Target, a Nudix hydrolase domain-containing protein from Streptomycetaceae: MDDAEVTGPPATGPLATGPLGMELLSFHQEPENTQFDDARIGYALVVLWHEARVLMVLERDRDCWEVPGGGIDPGETPRQAAVRELHEETGQHIDPADLRFVGFACTRLPNRNVLYGALYTGGVVARQPFTPNAEISRLCWRAEGEALPGGRVQTVDEYLITLCEP

Starting minibinder: GEAERKARRRRESKPFLVRVFRRPGGFTEDDVSDEFVAENRPRFLEYWRDHRARDPDNEDVQNLVLFLEE

A model of the two together, with the target as the first chain:
Amino acid sequence: MDDAEVTGPPATGPLATGPLGMELLSFHQEPENTQFDDARIGYALVVLWHEARVLMVLERDRDCWEVPGGGIDPGETPRQAAVRELHEETGQHIDPADLRFVGFACTRLPNRNVLYGALYTGGVVARQPFTPNAEISRLCWRAEGEALPGGRVQTVDEYLITLCEP
Amino acid sequence: GEAERKARRRRESKPFLVRVFRRPGGFTEDDVSDEFVAENRPRFLEYWRDHRARDPDNEDVQNLVLFLEE
């Protein structure tokens, strides 16, 4: 009766891997208000554009170029956290309503725990001043194909940037 | 002495590791157990020795590398 079935490929690996053992396991285009049963939504990221350049930050303690973002504070939505972290880290401001929600990144942390991140993207018409701070030493408005000056690059974040094209 | 210096480096390196992994959220001092450090020691040494070479004046990185080398 069921003589032949086409099976899928063998087990798939992560979509991307990055420094310190970070893995992007999967990406989920679900509604922004989605909750997951297997892990919490613990962070938010912003892929911010100005004139076809994406904003990246050099994190001091990791010596790693990353997309701006961070943890979600108690009582905060992921969208609110994205705007707050962007401003705290880089001095850039965007109205929360001007961010586009892209989806959720399912990531495996160095301790092997799984955590979801909410991914946002948006553009600004003017860059705001940046002052280096305790967490971020440099910014780069990176053009397509441009090498970042020094440091490592969070290759998971580079993958996520590709999902945020206009 | 030596034991006191090692204990101090251990105490100072745990908060640093928590800060390093805080970005994903939910990473706490409970996640930085002796077992976690031991499991990741080779990766962390490679990572932060390279970082130290590029940022030799960073005391937190210096302390972490010394702690991991103990």

Every structure and binding outcome here comes from prediction, and none has been measured.

## Step 1: F16K

With F16K, predicted affinity decreases. In the binder's first helix, F16 rests against target D61, and lysine turns that contact into a salt bridge. Binder R23 also picks up target Y43 and L45. Pairing opposite charges looks attractive, but the loss suggests that a nonpolar side chain is worth more here, perhaps because binder R19 already pairs with D61.

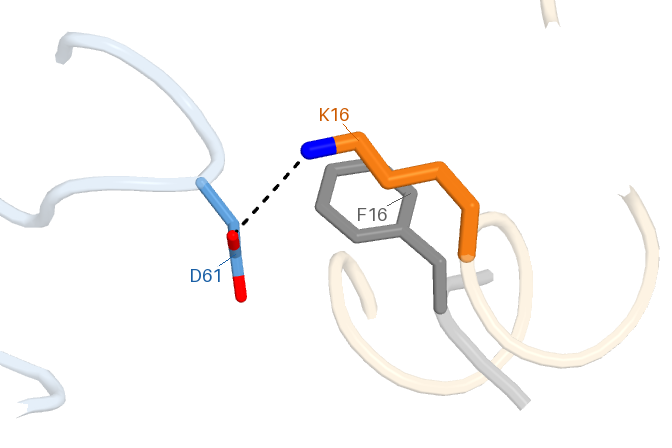
F16K beside target D61, with the old side chain in gray, the new one in orange and the target in blue. Each close-up shows one of several predicted models, with close polar atoms joined by dashes; the text goes by what most predictions agree on, which may be fewer bonds.

## Step 2: R54E

R54E is predicted to be harmless, with no gain to justify keeping it. From the second helix, binder R54 forms a salt bridge with target D63 but also sits near the positive target R152. Glutamate has no lasting contact with the target, and small packing contacts appear elsewhere. Losing an attraction and a repulsion together may roughly cancel.

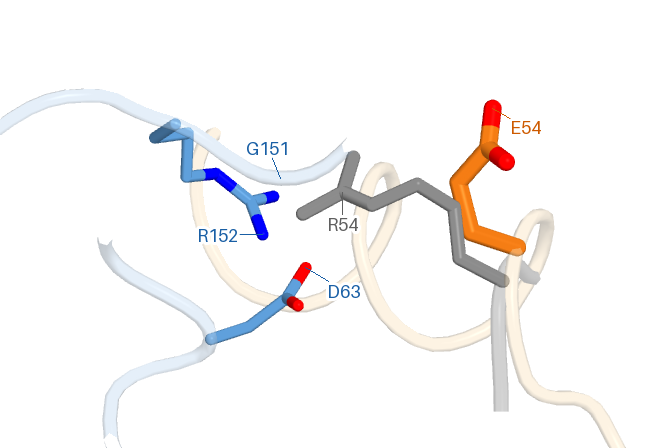
R54E with target D63, G151 and R152.

## Step 3: G25N

Computed binding holds level with G25N, so the parent sequence stays. Binder G25, in the loop after the first helix, hydrogen-bonds through its backbone to target R40. Asparagine only grazes target R40 and L115, while binder F27 and R43 gain contacts with target L109 and G21, respectively. The backbone bond appears to be replaceable.

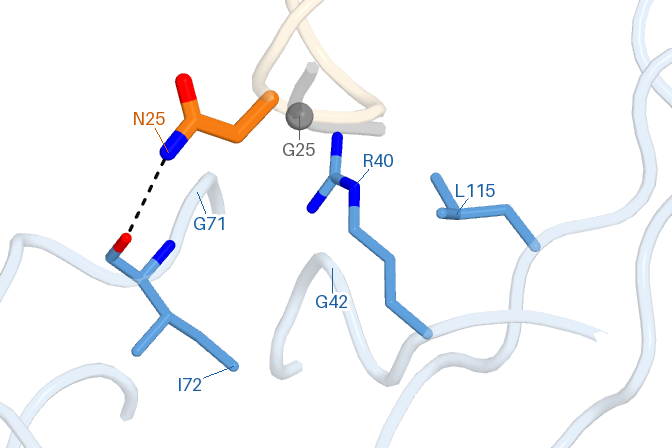
G25N with nearby target residues, including R40, G42 and L115.

## Step 4: R22F

R22F ties with the parent sequence by the score and is not kept. Binder R22, in the first helix, gives up its salt bridge to target E135, and the phenylalanine lies against target L109 instead. Binder P24 loses that leucine, and binder R23 shifts toward target Y43 and L45. The new hydrophobic contact may simply offset what is lost.

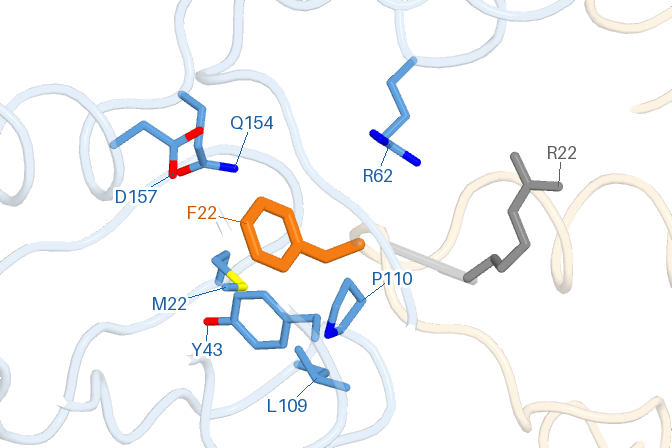
R22F, with the old binder overlaid on the new pose, among target residues including M22, Y43, L109 and P110.

## Step 5: F16D

F16D is predicted to be harmful. The ring that lay against target D61 becomes a carboxylate, and the prediction no longer places the binder reliably, so no new contacts can be read. Repulsion from D61 is plausible, but since lysine also fares poorly, the loss of nonpolar surface is the explanation that covers both.

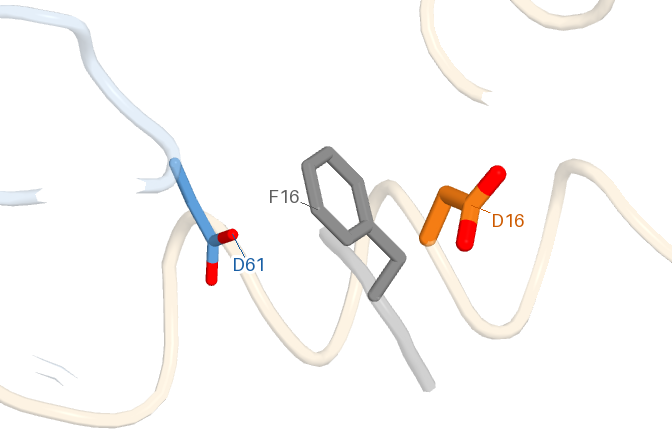
F16D beside target D61.

## Step 6: R23T

R23T leaves predicted affinity about where it was and is set aside. Binder R23 reaches from the first helix to make salt bridges with target E66 and D157 and a hydrogen bond to the backbone of target V67, while lying against the like-charged target R62. Threonine touches only target L115. Relief from that repulsion may compensate in part, but the contacts do not fully explain why losing such a network costs so little.

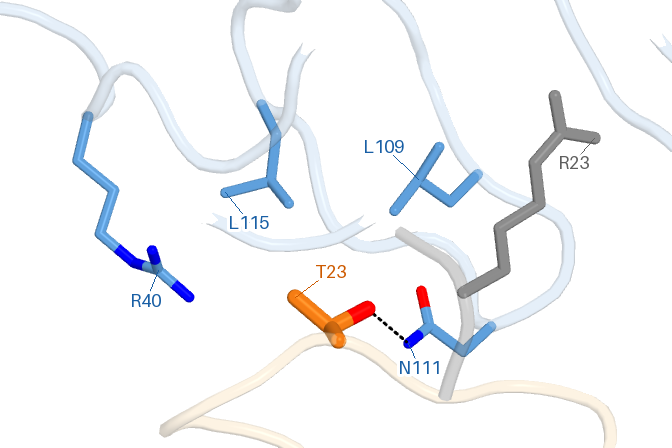
R23T, with the old binder overlaid on the new pose, near target R40, L109, N111 and L115.

## Step 7: A7E+P24Y

Computed binding goes up with A7E+P24Y, and the pair enters the parent sequence. Binder position 7 stays clear of the target as either residue. At the end of the first helix, P24 touches only target L109, whereas tyrosine spreads across target M22, Y43, L109 and L115. Binder F27 also gains target L109, and binder R43 gains target G21. An aromatic ring filling this largely hydrophobic patch is the likelier cause, though neither mutation is tested alone.

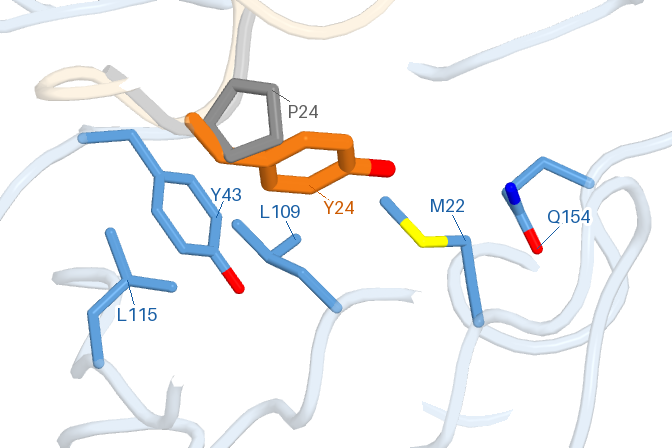
P24Y with target M22, Y43, L109, L115 and Q154.

## Step 8: P15E

P15E is superior by the score and is carried forward. Neither proline nor glutamate at this first-helix position keeps contact with the target, so the interface offers no explanation. Proline lacks the backbone NH that helical hydrogen bonding needs, and replacing it may steady the stretch that presents binder F16 and R19.

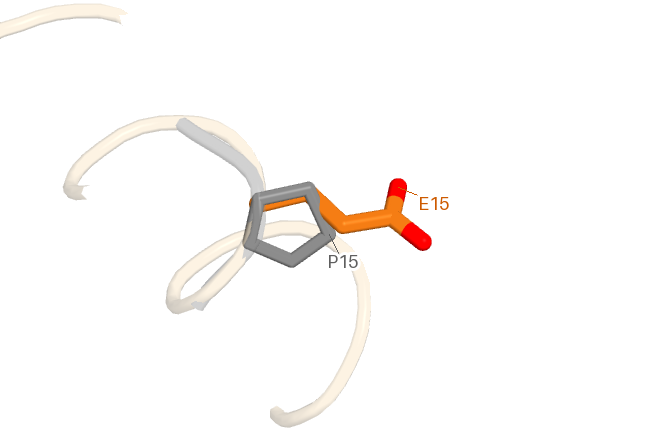
P15E, with no target residue near enough to be drawn.

## Step 9: R23K

R23K is predicted to be harmless but no better, and arginine stays. Lysine preserves the salt bridge to target E66, the hydrogen bonds to the backbone of target V67 and G71, and the closeness to target R62. It loses target D157 and gains a contact with target G69. Together with the threonine result, this suggests a tolerant position despite its many partners.

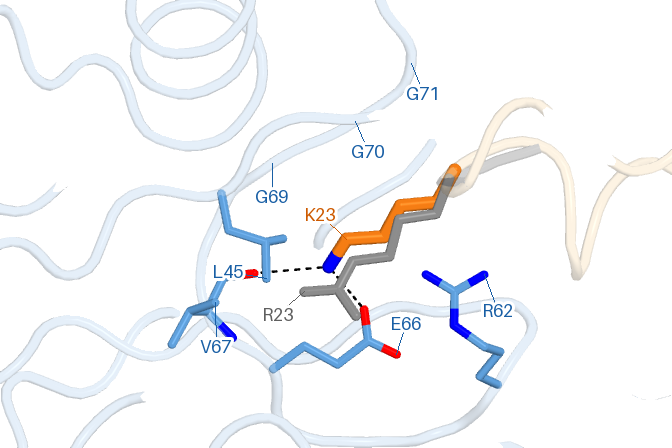
R23K among target residues including R62, E66, V67, G69 and G71.

## Step 10: D60E

With D60E, computed binding is essentially unchanged, and the mutation is dropped. Binder D60, in the third helix, lies near the negative charge of target D61, and so does glutamate. Lengthening the side chain leaves the like-charge pairing in place, so this step does not show whether removing it would help.

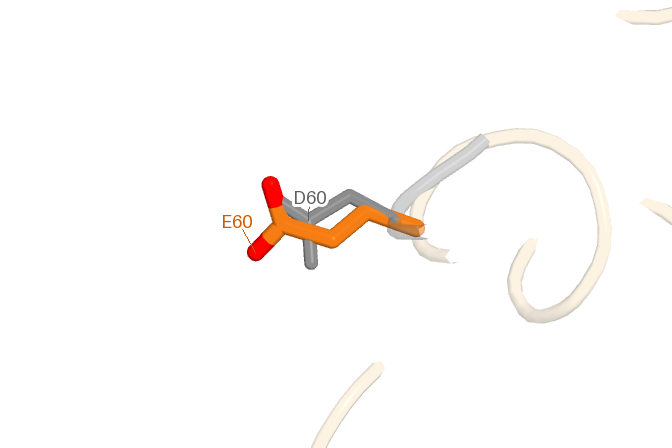
D60E, with no target residue within drawing range.

## Step 11: W48F

Predicted affinity increases with W48F, which joins the parent sequence. In the second helix, binder W48 lies against target L20 and hydrogen-bonds to the backbone of target D61. Phenylalanine cannot make that bond but retains the leucine contact. The lost bond does not account for a gain; possibly the smaller ring fits more comfortably among the binder aromatics gathered around L20.

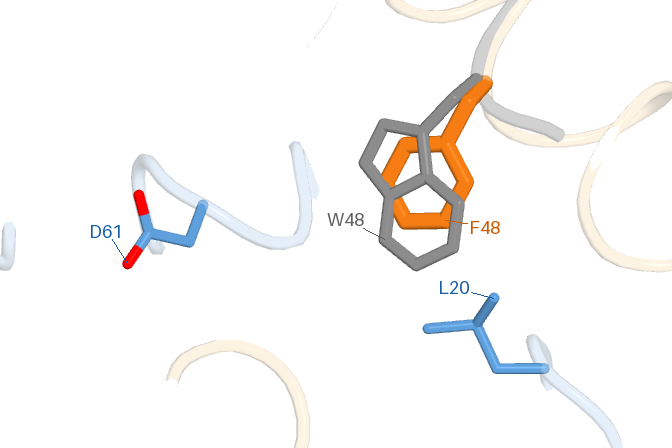
W48F with target L20 and D61.

## Step 12: F16L

F16L is level with the parent sequence by the score and is not adopted. Leucine sits against target D61 as phenylalanine does. Binder V20 gains a contact there too, while binder D31 loses a hydrogen bond to target N113. Set beside the lysine and aspartate results, this suggests that position 16 needs a sizeable hydrophobic side chain, which need not be aromatic.

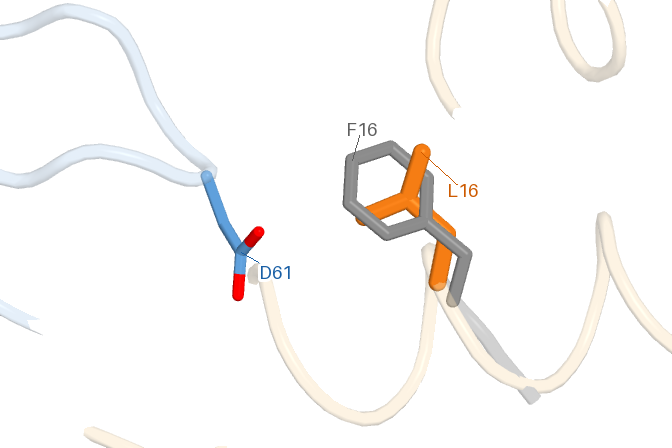
F16L beside target D61.

## Step 13: D50E

D50E makes no real difference to predicted affinity, so aspartate remains. Binder D50, in the second helix, forms a salt bridge with target R152. Glutamate keeps the bridge and adds some packing against the arginine, and binder H51 hydrogen-bonds to the backbone of target R60. A long, flexible arginine can presumably meet an acid of either length.

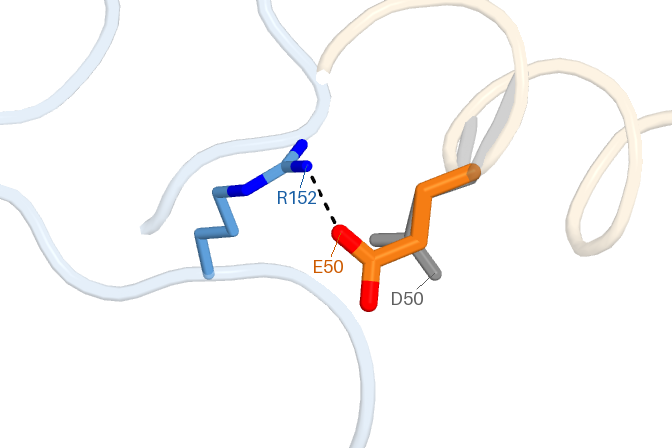
D50E beside target R152.

## Step 14: R19E

Computed binding goes down with R19E. Binder R19, in the first helix, makes a salt bridge with target D61, whereas glutamate only brushes target D61 and R62. The reversal removes an attraction and brings a negative charge toward an acidic residue, and either could explain the decline. Unlike the bridges from binder R22 and R54, this one appears hard to spare.

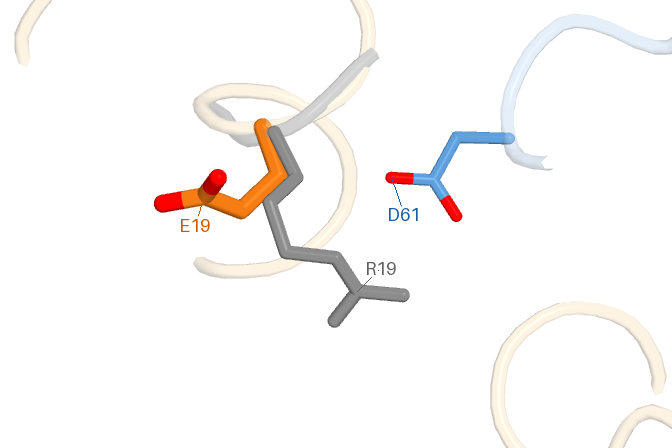
R19E beside target D61.

## Step 15: F44M

F44M is predicted to be harmless, though with no benefit, and phenylalanine is retained. Binder F44 is one of the second-helix side chains covering target L20, which methionine hardly reaches. Elsewhere, binder V20 gains target D61 and binder D31 loses its bond to target N113. The neighboring rings may cover the leucine well enough to absorb the change.

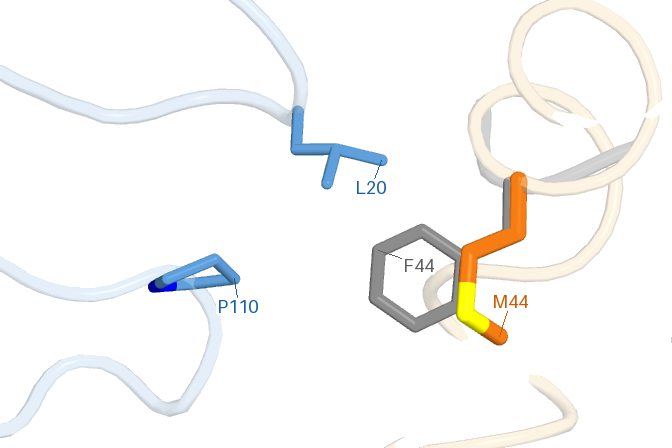
F44M with target L20 and P110.

## Step 16: F21V

F21V is inferior by the score. From the first helix, binder F21 spans target L20 and P110. Valine touches target P110 and N111 but no longer reaches L20. The neighbors shift as well: binder R23 loses its hydrogen bonds to target V67 and G71, and binder Y24 trades target M22 for L45. The large ring probably both covers hydrophobic surface and holds this end of the helix in position.

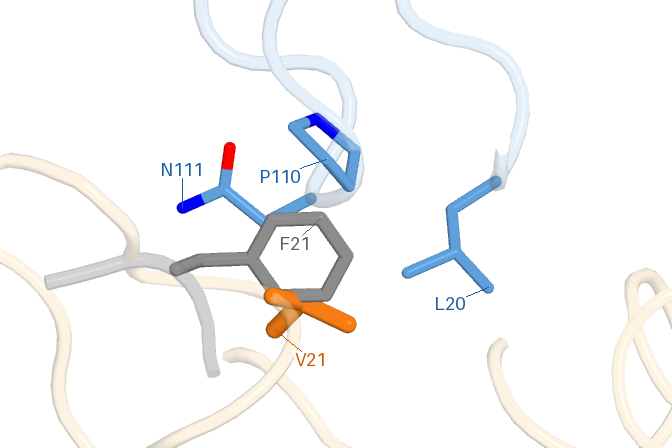
F21V with target L20, P110 and N111.

## Step 17: F48I+H51T

Predicted affinity decreases with F48I+H51T, both in the second helix. Isoleucine loses the contact that binder F48 has with target L20. Binder H51 lies against target D61 and D63, while threonine keeps only D63 and adds a hydrogen bond to target R152. Both replacements are shorter and β-branched, so reduced reach or a less stable helix could be responsible, but their effects cannot be separated.

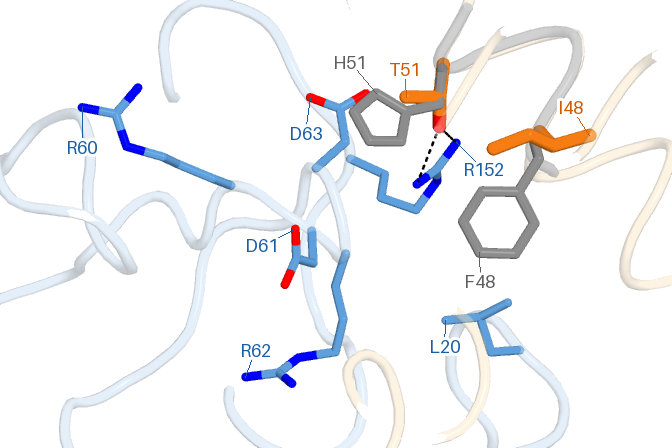
F48I+H51T with target residues including L20, D61, D63 and R152.

## Step 18: Y24F

Y24F neither raises nor lowers computed binding appreciably, and tyrosine stays. Phenylalanine covers the same target residues, M22, Y43 and L109, and binder H51 gains a hydrogen bond to the backbone of target R60. The ring therefore seems to do the work at position 24, with little contribution from the hydroxyl.

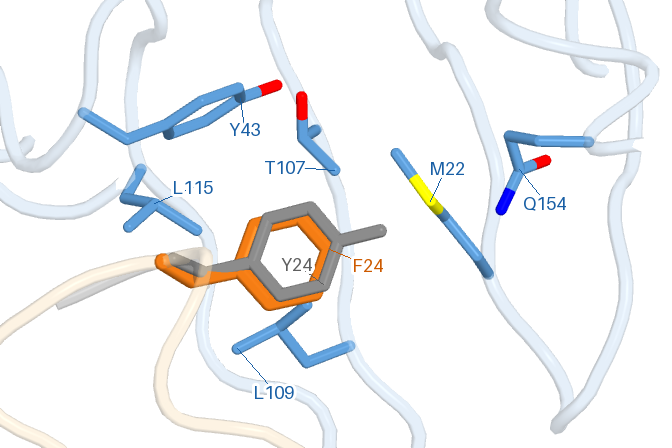
Y24F among target residues including M22, Y43 and L109.

## Step 19: Y24F+E46D

Y24F+E46D is on a par with the parent sequence by the score, and neither mutation is kept. The ring at binder position 24 again rests on target M22, Y43 and L109. In the second helix, binder position 46 only skims target R152 as either glutamate or aspartate. Since Y24F alone is neutral, shortening this peripheral acid seems to matter little.

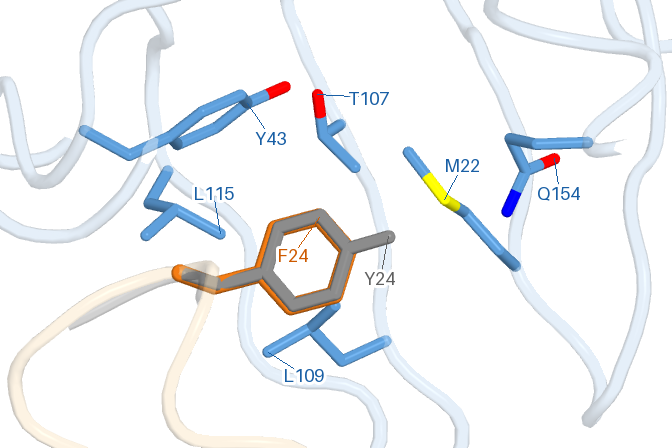
Y24F in the double mutant, with target residues including M22, Y43 and L109.

## The resulting design

The best design carries A7E+P15E+P24Y+W48F. It is far superior to the starting minibinder by the score, and its interface is predicted with confidence.

Final sequence: GEAERKERRRRESKEFLVRVFRRYGGFTEDDVSDEFVAENRPRFLEYFRDHRARDPDNEDVQNLVLFLEE

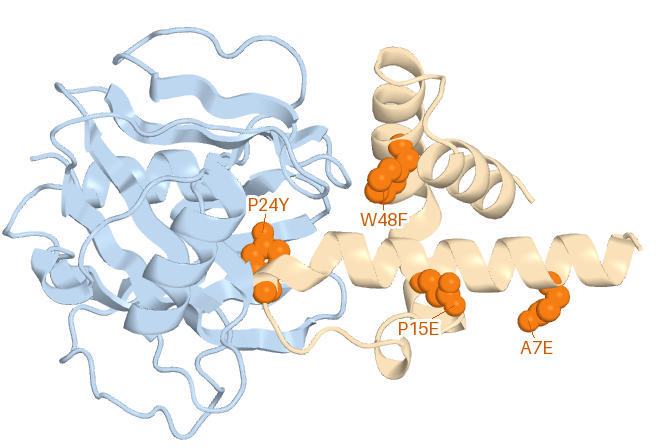
The whole final complex, with the target in pale blue, the binder in pale orange and the side chains that differ from the start as orange spheres.

## What this target wants

The predictions favor hydrophobic coverage of two neighboring target patches. Around target L20 and P110, binder position 21 does better with a large ring than with valine, and position 48 does better with phenylalanine than with tryptophan. Binder F44 and Y47 also cover L20, although position 44 accepts methionine. On the patch formed by target M22, Y43 and L109, tyrosine and phenylalanine serve equally at binder position 24.

At target D61, the predictions favor arginine over glutamate at binder position 19, alongside phenylalanine or leucine at position 16. Behind them, glutamate is preferred to proline at position 15, possibly for the sake of the helix. Other polar contacts are more negotiable: binder positions 22, 23, 25 and 54 each tolerate losing theirs, and either acid at position 50 pairs with target R152.

The changes to avoid, by these predictions, are a charge of either sign at binder position 16, an acid at 19, a small side chain at 21, and shortening 48 and 51 together. An extra salt bridge or hydrogen bond does not guarantee better computed binding, especially when it comes at the expense of nonpolar packing.